A nanobody against a mycobacterial DUF2188 domain

How can one protein surface accommodate charged side chains, which are costly to take out of water, right beside greasy ones that favor burial? That was the problem posed by this site on a DUF2188 domain-containing protein from Mycobacteriaceae, where arginine and glutamate lie among leucine, tryptophan and prolines.

The target sequence: MTTKWDVVVIEPTDPGITKPSDEELQATTIDGADEADARQIYADRLRATENRPHTAVQLRCEGRIIEHWPPR

The starting nanobody: QVQLVESGGGLVQAGGSLRLSCAASGSVGRIIDVGWYRQAPGKQRDFLAVINRGGGANYADSVKGRFTISRDNAKNTAYLQMNSLKVEDTAVYYCAALIDNGDLQVYWGQGTQVTVSS

Computed backbone of the complex, before any changes:
């Protein structure tokens, strides 16, 4: 069986929302082909947060959070 | 290498204000996001605020309206303006920054003590 790696991006449903509630956030899962691909996706999405307020990004392995920004 | 150093902590009376600074030095490169956290003894670390490079900010409900995060990209420094301080704000305050200096990493400061007296 192949280990599943993915990235979750949590962001406002409407990019014009300046102070989203929890109901105004959505999660998008981006599958990595393998660990290295998922880590590259994670890094790319982390860099994108510089212009995207209210965005969190998670790197996951088999549904477990391995890394995340902002830190908890 | 990159080092974050917090400053501006100290003793203040309830109702007072403090401004914390988080200065990055070394091979800084590009600071993507900066966040502020605090931890009181025996408690979990609390998220307070985060600011992106474009100036967009997000706050924990517990500090909205009292705390303001800002940054000066030319100085590689972020600030936390804390107003209307309460005894319950007593904690060690930390900054964390997502930094791309050829390698994308999170850096933490060593912390600065804030003590609010009644």
């Amino acid at each position: 069986m192949t280990t599943k790696w993915d990235v979750v991006v949590i962001e406002p449903t409407d990019p014009g929302i300046t102070k989203p509630s929890d109901e105004e956030l959505q999660a998008t899962t981006i599958d990595g082909a393998d660990e290295a691909d998922a880590r590259q996706i994670y890094a790319d999405r982390l860099r994108a947060t510089e212009n995207r307020p209210h965005t969190a990004v998670q790197l996951r392995c088999e549904g477990r959070i391995i890394e995340h920004w902002p830190p908890r | 290498q990159v080092q974050l150093v917090e400053s501006g902590g100290g003793l203040v009376q309830a109702g007072g204000s403090l401004r914390l600074s988080c200065a990055a030095s070394g091979s800084v490169g590009r600071i993507i996001d900066v966040g502020w956290y605090r931890q009181a003894p025996g408690k979990q670390r609390d998220f307070l605020a985060v600011i992106n490079r474009g100036g967009g900010a997000n706050y924990a409900d517990s500090v909205k309206g009292r705390f303001t995060i800002s940054r000066d990209n030319a100085k590689n420094t972020a600030y936390l303006q804390m107003n209307s301080l309460k005894v319950e704000d007593t904690a060690v305050y930390y900054c964390a920054a997502l930094i791309d200096n050829g390698d994308l990493q999170v850096y933490w400061g060593q912390g600065t003590q804030v003590t609010v007296s009644s």

Every structure and outcome here was computed, and none rests on a binding measurement. Numbering runs sequentially along each chain, without an antibody numbering scheme.

At the start, the nanobody's CDR loops met a target helix carrying L46, R47, T49 and E50, along with the target's strand residue W69. Binder framework residues Y37 and W108 rested on target P71. Each mutant was compared with the parent, meaning the best design up to that point.

1. D103P, in CDR3, had a large negative predicted effect. The aspartate had made no steady contact with the target, yet the mutant could not be placed reliably. Contacts did not explain this, though proline may have restricted the loop's backbone.

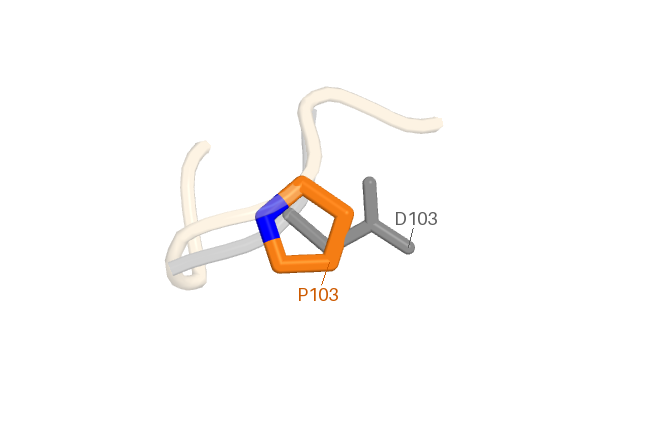
D103P overlaid on the parent's pose, with the old side chain gray, the new one orange and no target residue (blue in these close-ups) near enough to draw. Each close-up shows one of several predicted models, with close polar atoms joined by dashes; the description keeps to bonds found in a majority of the models.

2. For D33L, in CDR1, the predicted effect was strongly negative. The aspartate had hydrogen-bonded to target T49 and W69 and leaned against the tryptophan. With leucine, no trustworthy complex emerged, perhaps because the bulkier side chain did not fit.

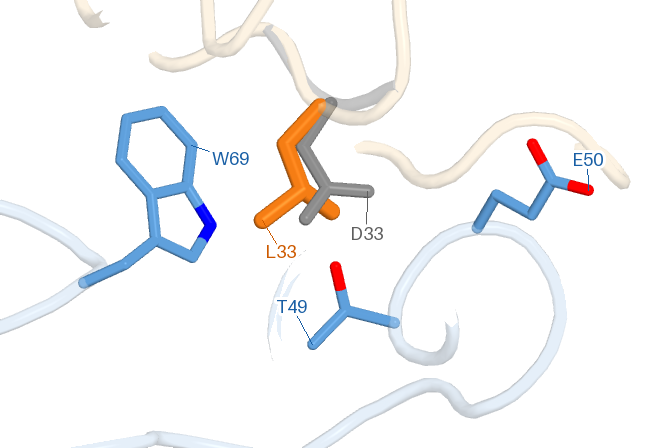
D33L overlaid on the parent's pose, with target T49, E50 and W69.

3. The predicted effect of D100P, in CDR3, was also strongly negative. The aspartate had formed a salt bridge with target R47, and the mutant's placement was uncertain. Proline removes the charge and constrains the backbone, and either could have mattered.

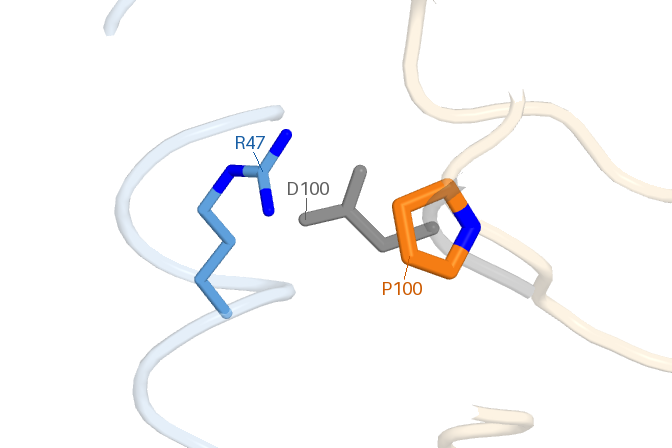
D100P with target R47.

4. V50Y, in CDR2, gave a large negative predicted effect. The binder's valine had only grazed target W69, and the mutant found no convincing binding mode. A light contact need not leave room for an aromatic ring.

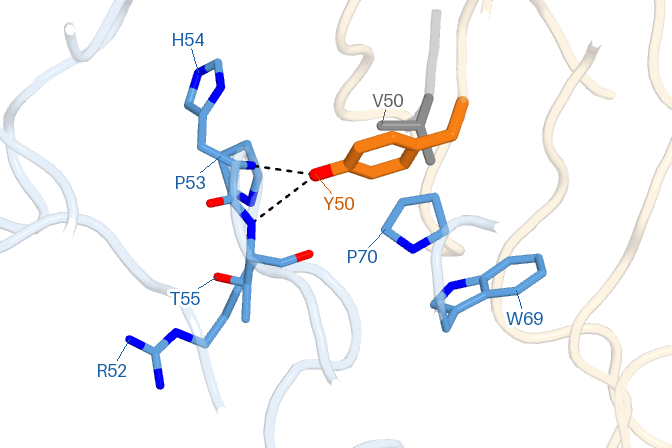
V50Y with target R52, P53, H54, T55, W69 and P70.

5. With L98M, in CDR3, the prediction was sharply negative. Leucine had nestled against target L46 and W69, whereas methionine left the docking unresolved. Both are hydrophobic, so leucine's branched shape probably mattered.

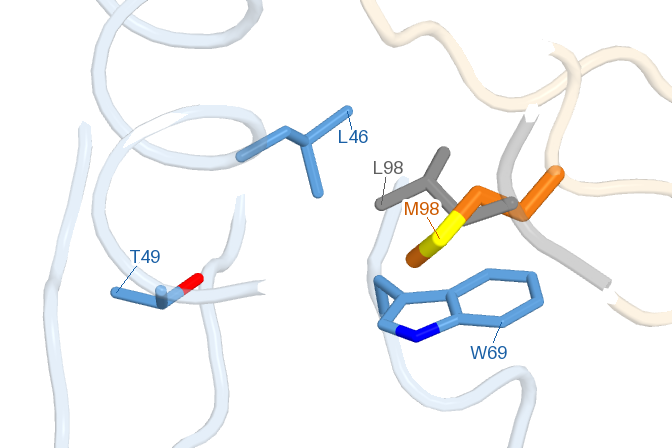
L98M with target L46, T49 and W69.

6. R53Y, in CDR2, was strongly negative in its predicted effect. The binder's arginine had lain against target E50, with a hydrogen bond between their backbones. The mutant had no dependable pose, possibly because a positive, flexible side chain suited the glutamate better.

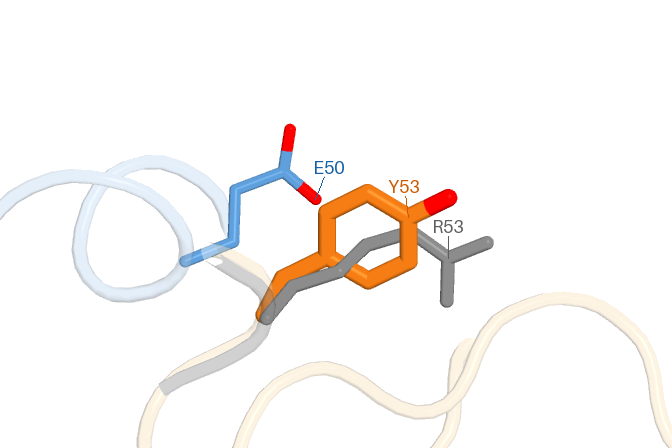
R53Y overlaid on the parent's pose, with target E50.

7. A large negative predicted effect followed V106L, in CDR3. Valine had sat against target W69, and with one more carbon the complex could no longer be modelled with confidence. Space beside the tryptophan may have been tight.

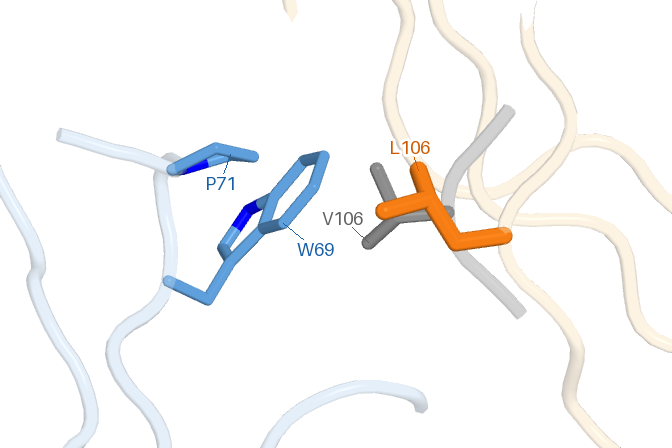
V106L with target W69 and P71.

8. L98Y had a strongly negative predicted effect. Replacing the leucine that met target L46 and W69 again left no credible arrangement. Taken with methionine, this suggested a niche that accepted neither a longer chain nor a broad ring.

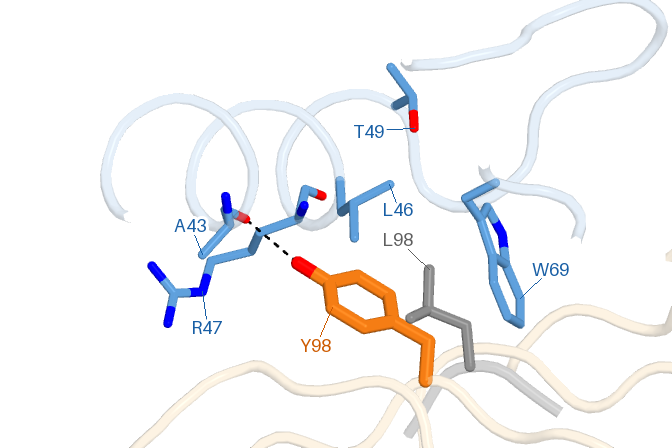
L98Y with target A43, L46, R47, T49 and W69.

9. For D33A, the predicted effect was positive, and the mutant became the parent. Alanine kept the contact with target W69 but gave up the hydrogen bonds to it and to T49. Binder N52 lost its bond to the target's E50 backbone and gained contact with target P53. Aspartate's bonds may not have repaid the cost of burying a charge, and alanine shed that charge without leucine's bulk.

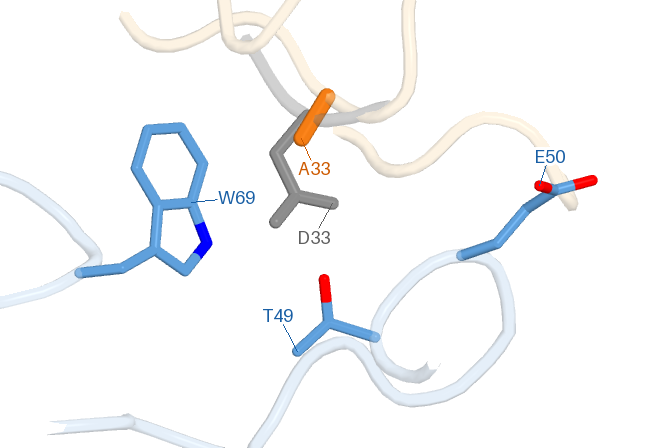
D33A with target T49, E50 and W69.

10. N52V, in CDR2, had a large positive predicted effect and was carried forward. In the parent, asparagine had hydrogen-bonded to the backbone of target T49 and R52 while touching E50 and P53. Valine made no such bonds but fitted against target T49, E50, N51 and P53. A compact nonpolar group apparently suited this end of the helix better.

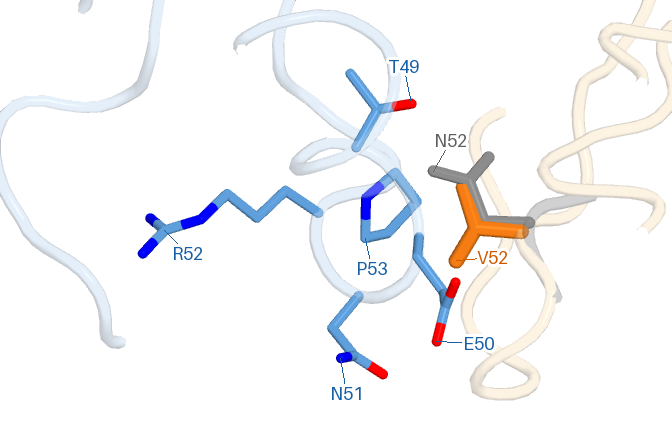
N52V with target T49, E50, N51, R52 and P53.

11. At the same position, V52W was strongly negative in the prediction. Tryptophan kept target T49 and P53 and reached H54, but lost E50 and N51. Binder R53 traded its backbone bond with target E50 for a salt bridge, and binder N58 lost its contact with target P53 and its hydrogen bond to H54. The large ring seemed to displace its neighbors, so valine stayed.

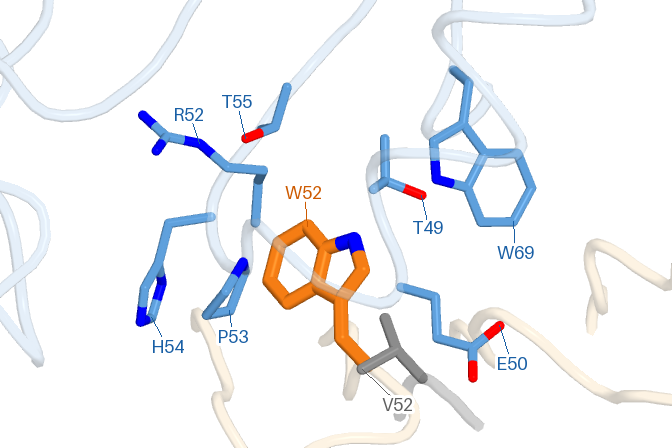
V52W with target T49, E50, R52, P53, H54, T55 and W69.

12. The predicted effect of L104P, in CDR3, was positive, giving a new parent. Proline covered the same target residues as leucine: A43, L46 and R47. Target R47 also gained a contact from binder I32 and a hydrogen bond from the backbone of binder G102. Proline may have steadied a favorable loop shape here, unlike at positions 100 and 103.

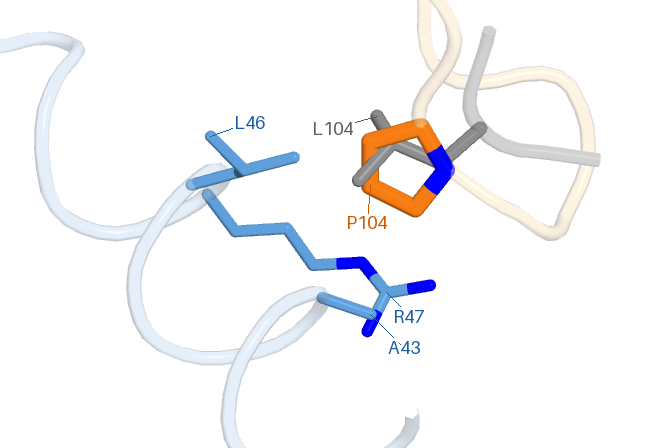
L104P with target A43, L46 and R47.

13. G56V, in CDR2, had a negative predicted effect. Glycine had only brushed target P53, and valine pressed against it. The fuller contact did not account for the decline, but the loop may have needed glycine's backbone freedom.

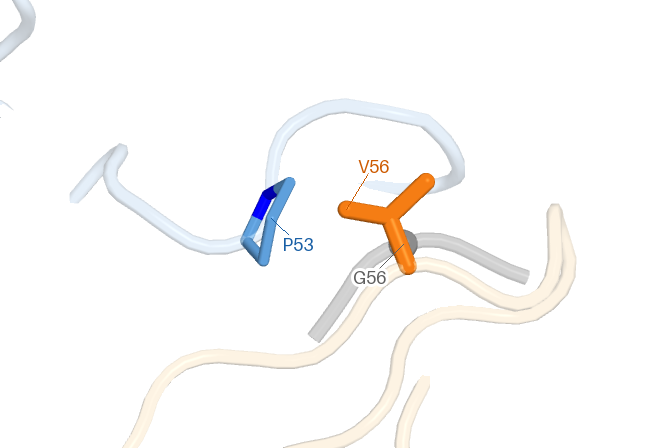
G56V with target P53.

14. G54Y, in CDR2, was essentially neutral in the prediction, so glycine remained. The backbone hydrogen bond to target E50 survived, and the ring added contacts with target E50 and N51. That extra surface brought no evident benefit.

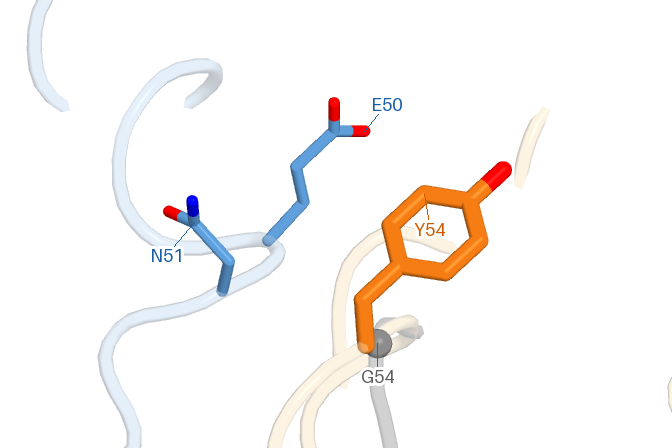
G54Y with target E50 and N51.

15. With A33V, the predicted effect was negative. Valine kept alanine's contact with target W69 and added T49, while binder N58 gained a hydrogen bond to the target's P53 backbone. As leucine had suggested, this position seemed to have little room for hydrophobic bulk.

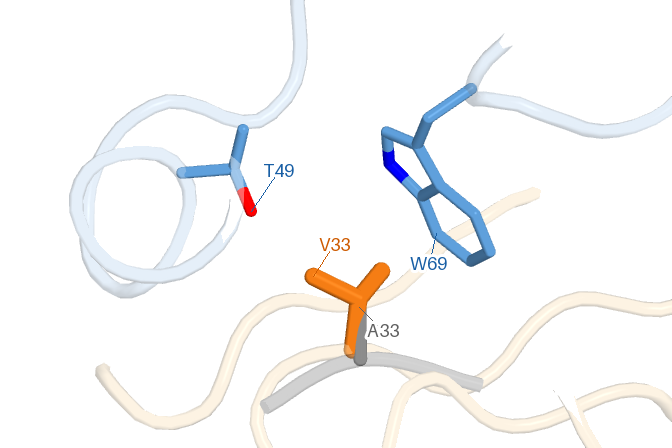
A33V with target T49 and W69.

16. R30Y, in CDR1, made little predicted difference and was not kept. Arginine's salt bridge to target E50 gave way to a hydrogen bond and packing with the same residue. A neutral partner apparently served about as well.

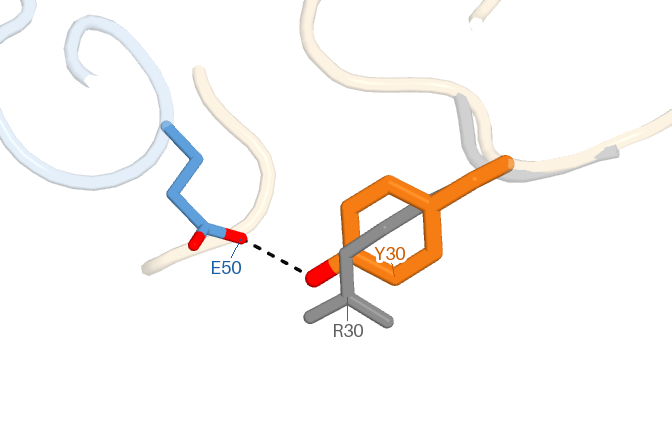
R30Y with target E50.

17. The prediction for I32N, in CDR1, was negative. Isoleucine had rested on target R47 and E50, whereas asparagine only skimmed those residues and L46. Binder V106 gained contact with target P71, but binder K64 came near the like-charged target K19. Isoleucine probably made better use of the carbon stems of the helix's charged side chains.

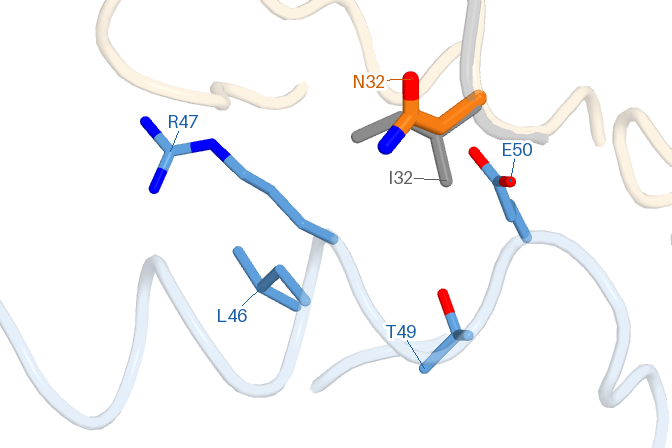
I32N with target L46, R47, T49 and E50.

18. N58D, in CDR2, had a roughly neutral predicted effect, leaving asparagine in place. Aspartate preserved the hydrogen bond and packing with target H54 but lost contact with P53. Either polar group seemed adequate for the histidine.

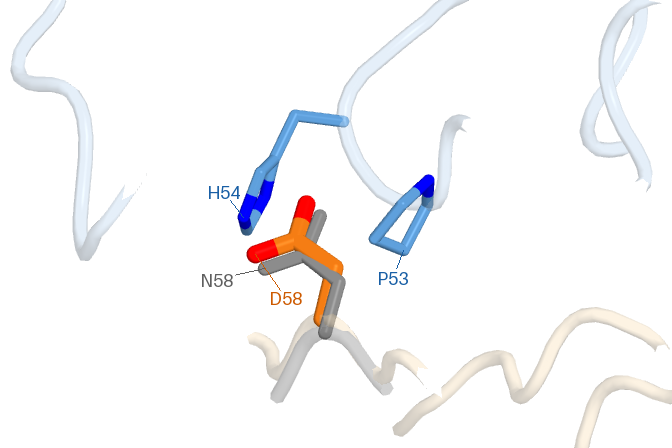
N58D with target P53 and H54.

19. G102A, in CDR3, left the prediction about unchanged, and glycine was retained. Both residues hydrogen-bonded to target R47 through their backbone, which plausibly explained why an added methyl group mattered so little.

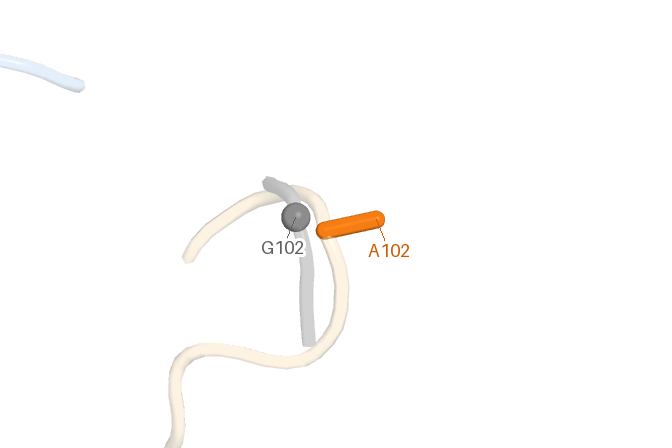
G102A, with no target residue near enough to draw.

The best design overall was mutant 12, carrying D33A, N52V and L104P. It was predicted to be far better than the start, with a confidently modelled interface.

Its sequence: QVQLVESGGGLVQAGGSLRLSCAASGSVGRIIAVGWYRQAPGKQRDFLAVIVRGGGANYADSVKGRFTISRDNAKNTAYLQMNSLKVEDTAVYYCAALIDNGDPQVYWGQGTQVTVSS

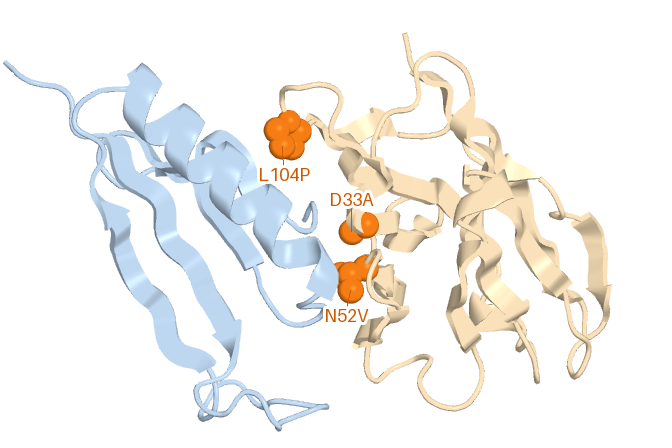
The final complex, with the target pale blue, the binder pale orange and the side chains that differ from the start as orange spheres.

What did this target want? The predictions favored closely fitted nonpolar side chains on the binder: alanine at 33, leucine at 98 and valine at 106 around target W69, and valine at 52 against target E50, N51 and P53. Along the target helix, they favored isoleucine at binder position 32 and proline at 104. Binder Y37 and W108 covered target P71, and binder R45 bonded to the backbone of target R72, though these were never varied.

Among polar partners, the predictions supported keeping binder D100 opposite target R47 and binder R53 beside target E50. Binder positions 30 and 58 accepted another hydrogen-bonding side chain, and 54 and 102, which bonded through their backbones, tolerated the substitutions tried.

The predictions disfavored extra bulk at binder positions 33, 50, 56 and 106, tryptophan at 52, methionine or tyrosine at 98, tyrosine at 53, asparagine at 32, and proline at 100 or 103. Overall, they rewarded a good fit more than additional contacts.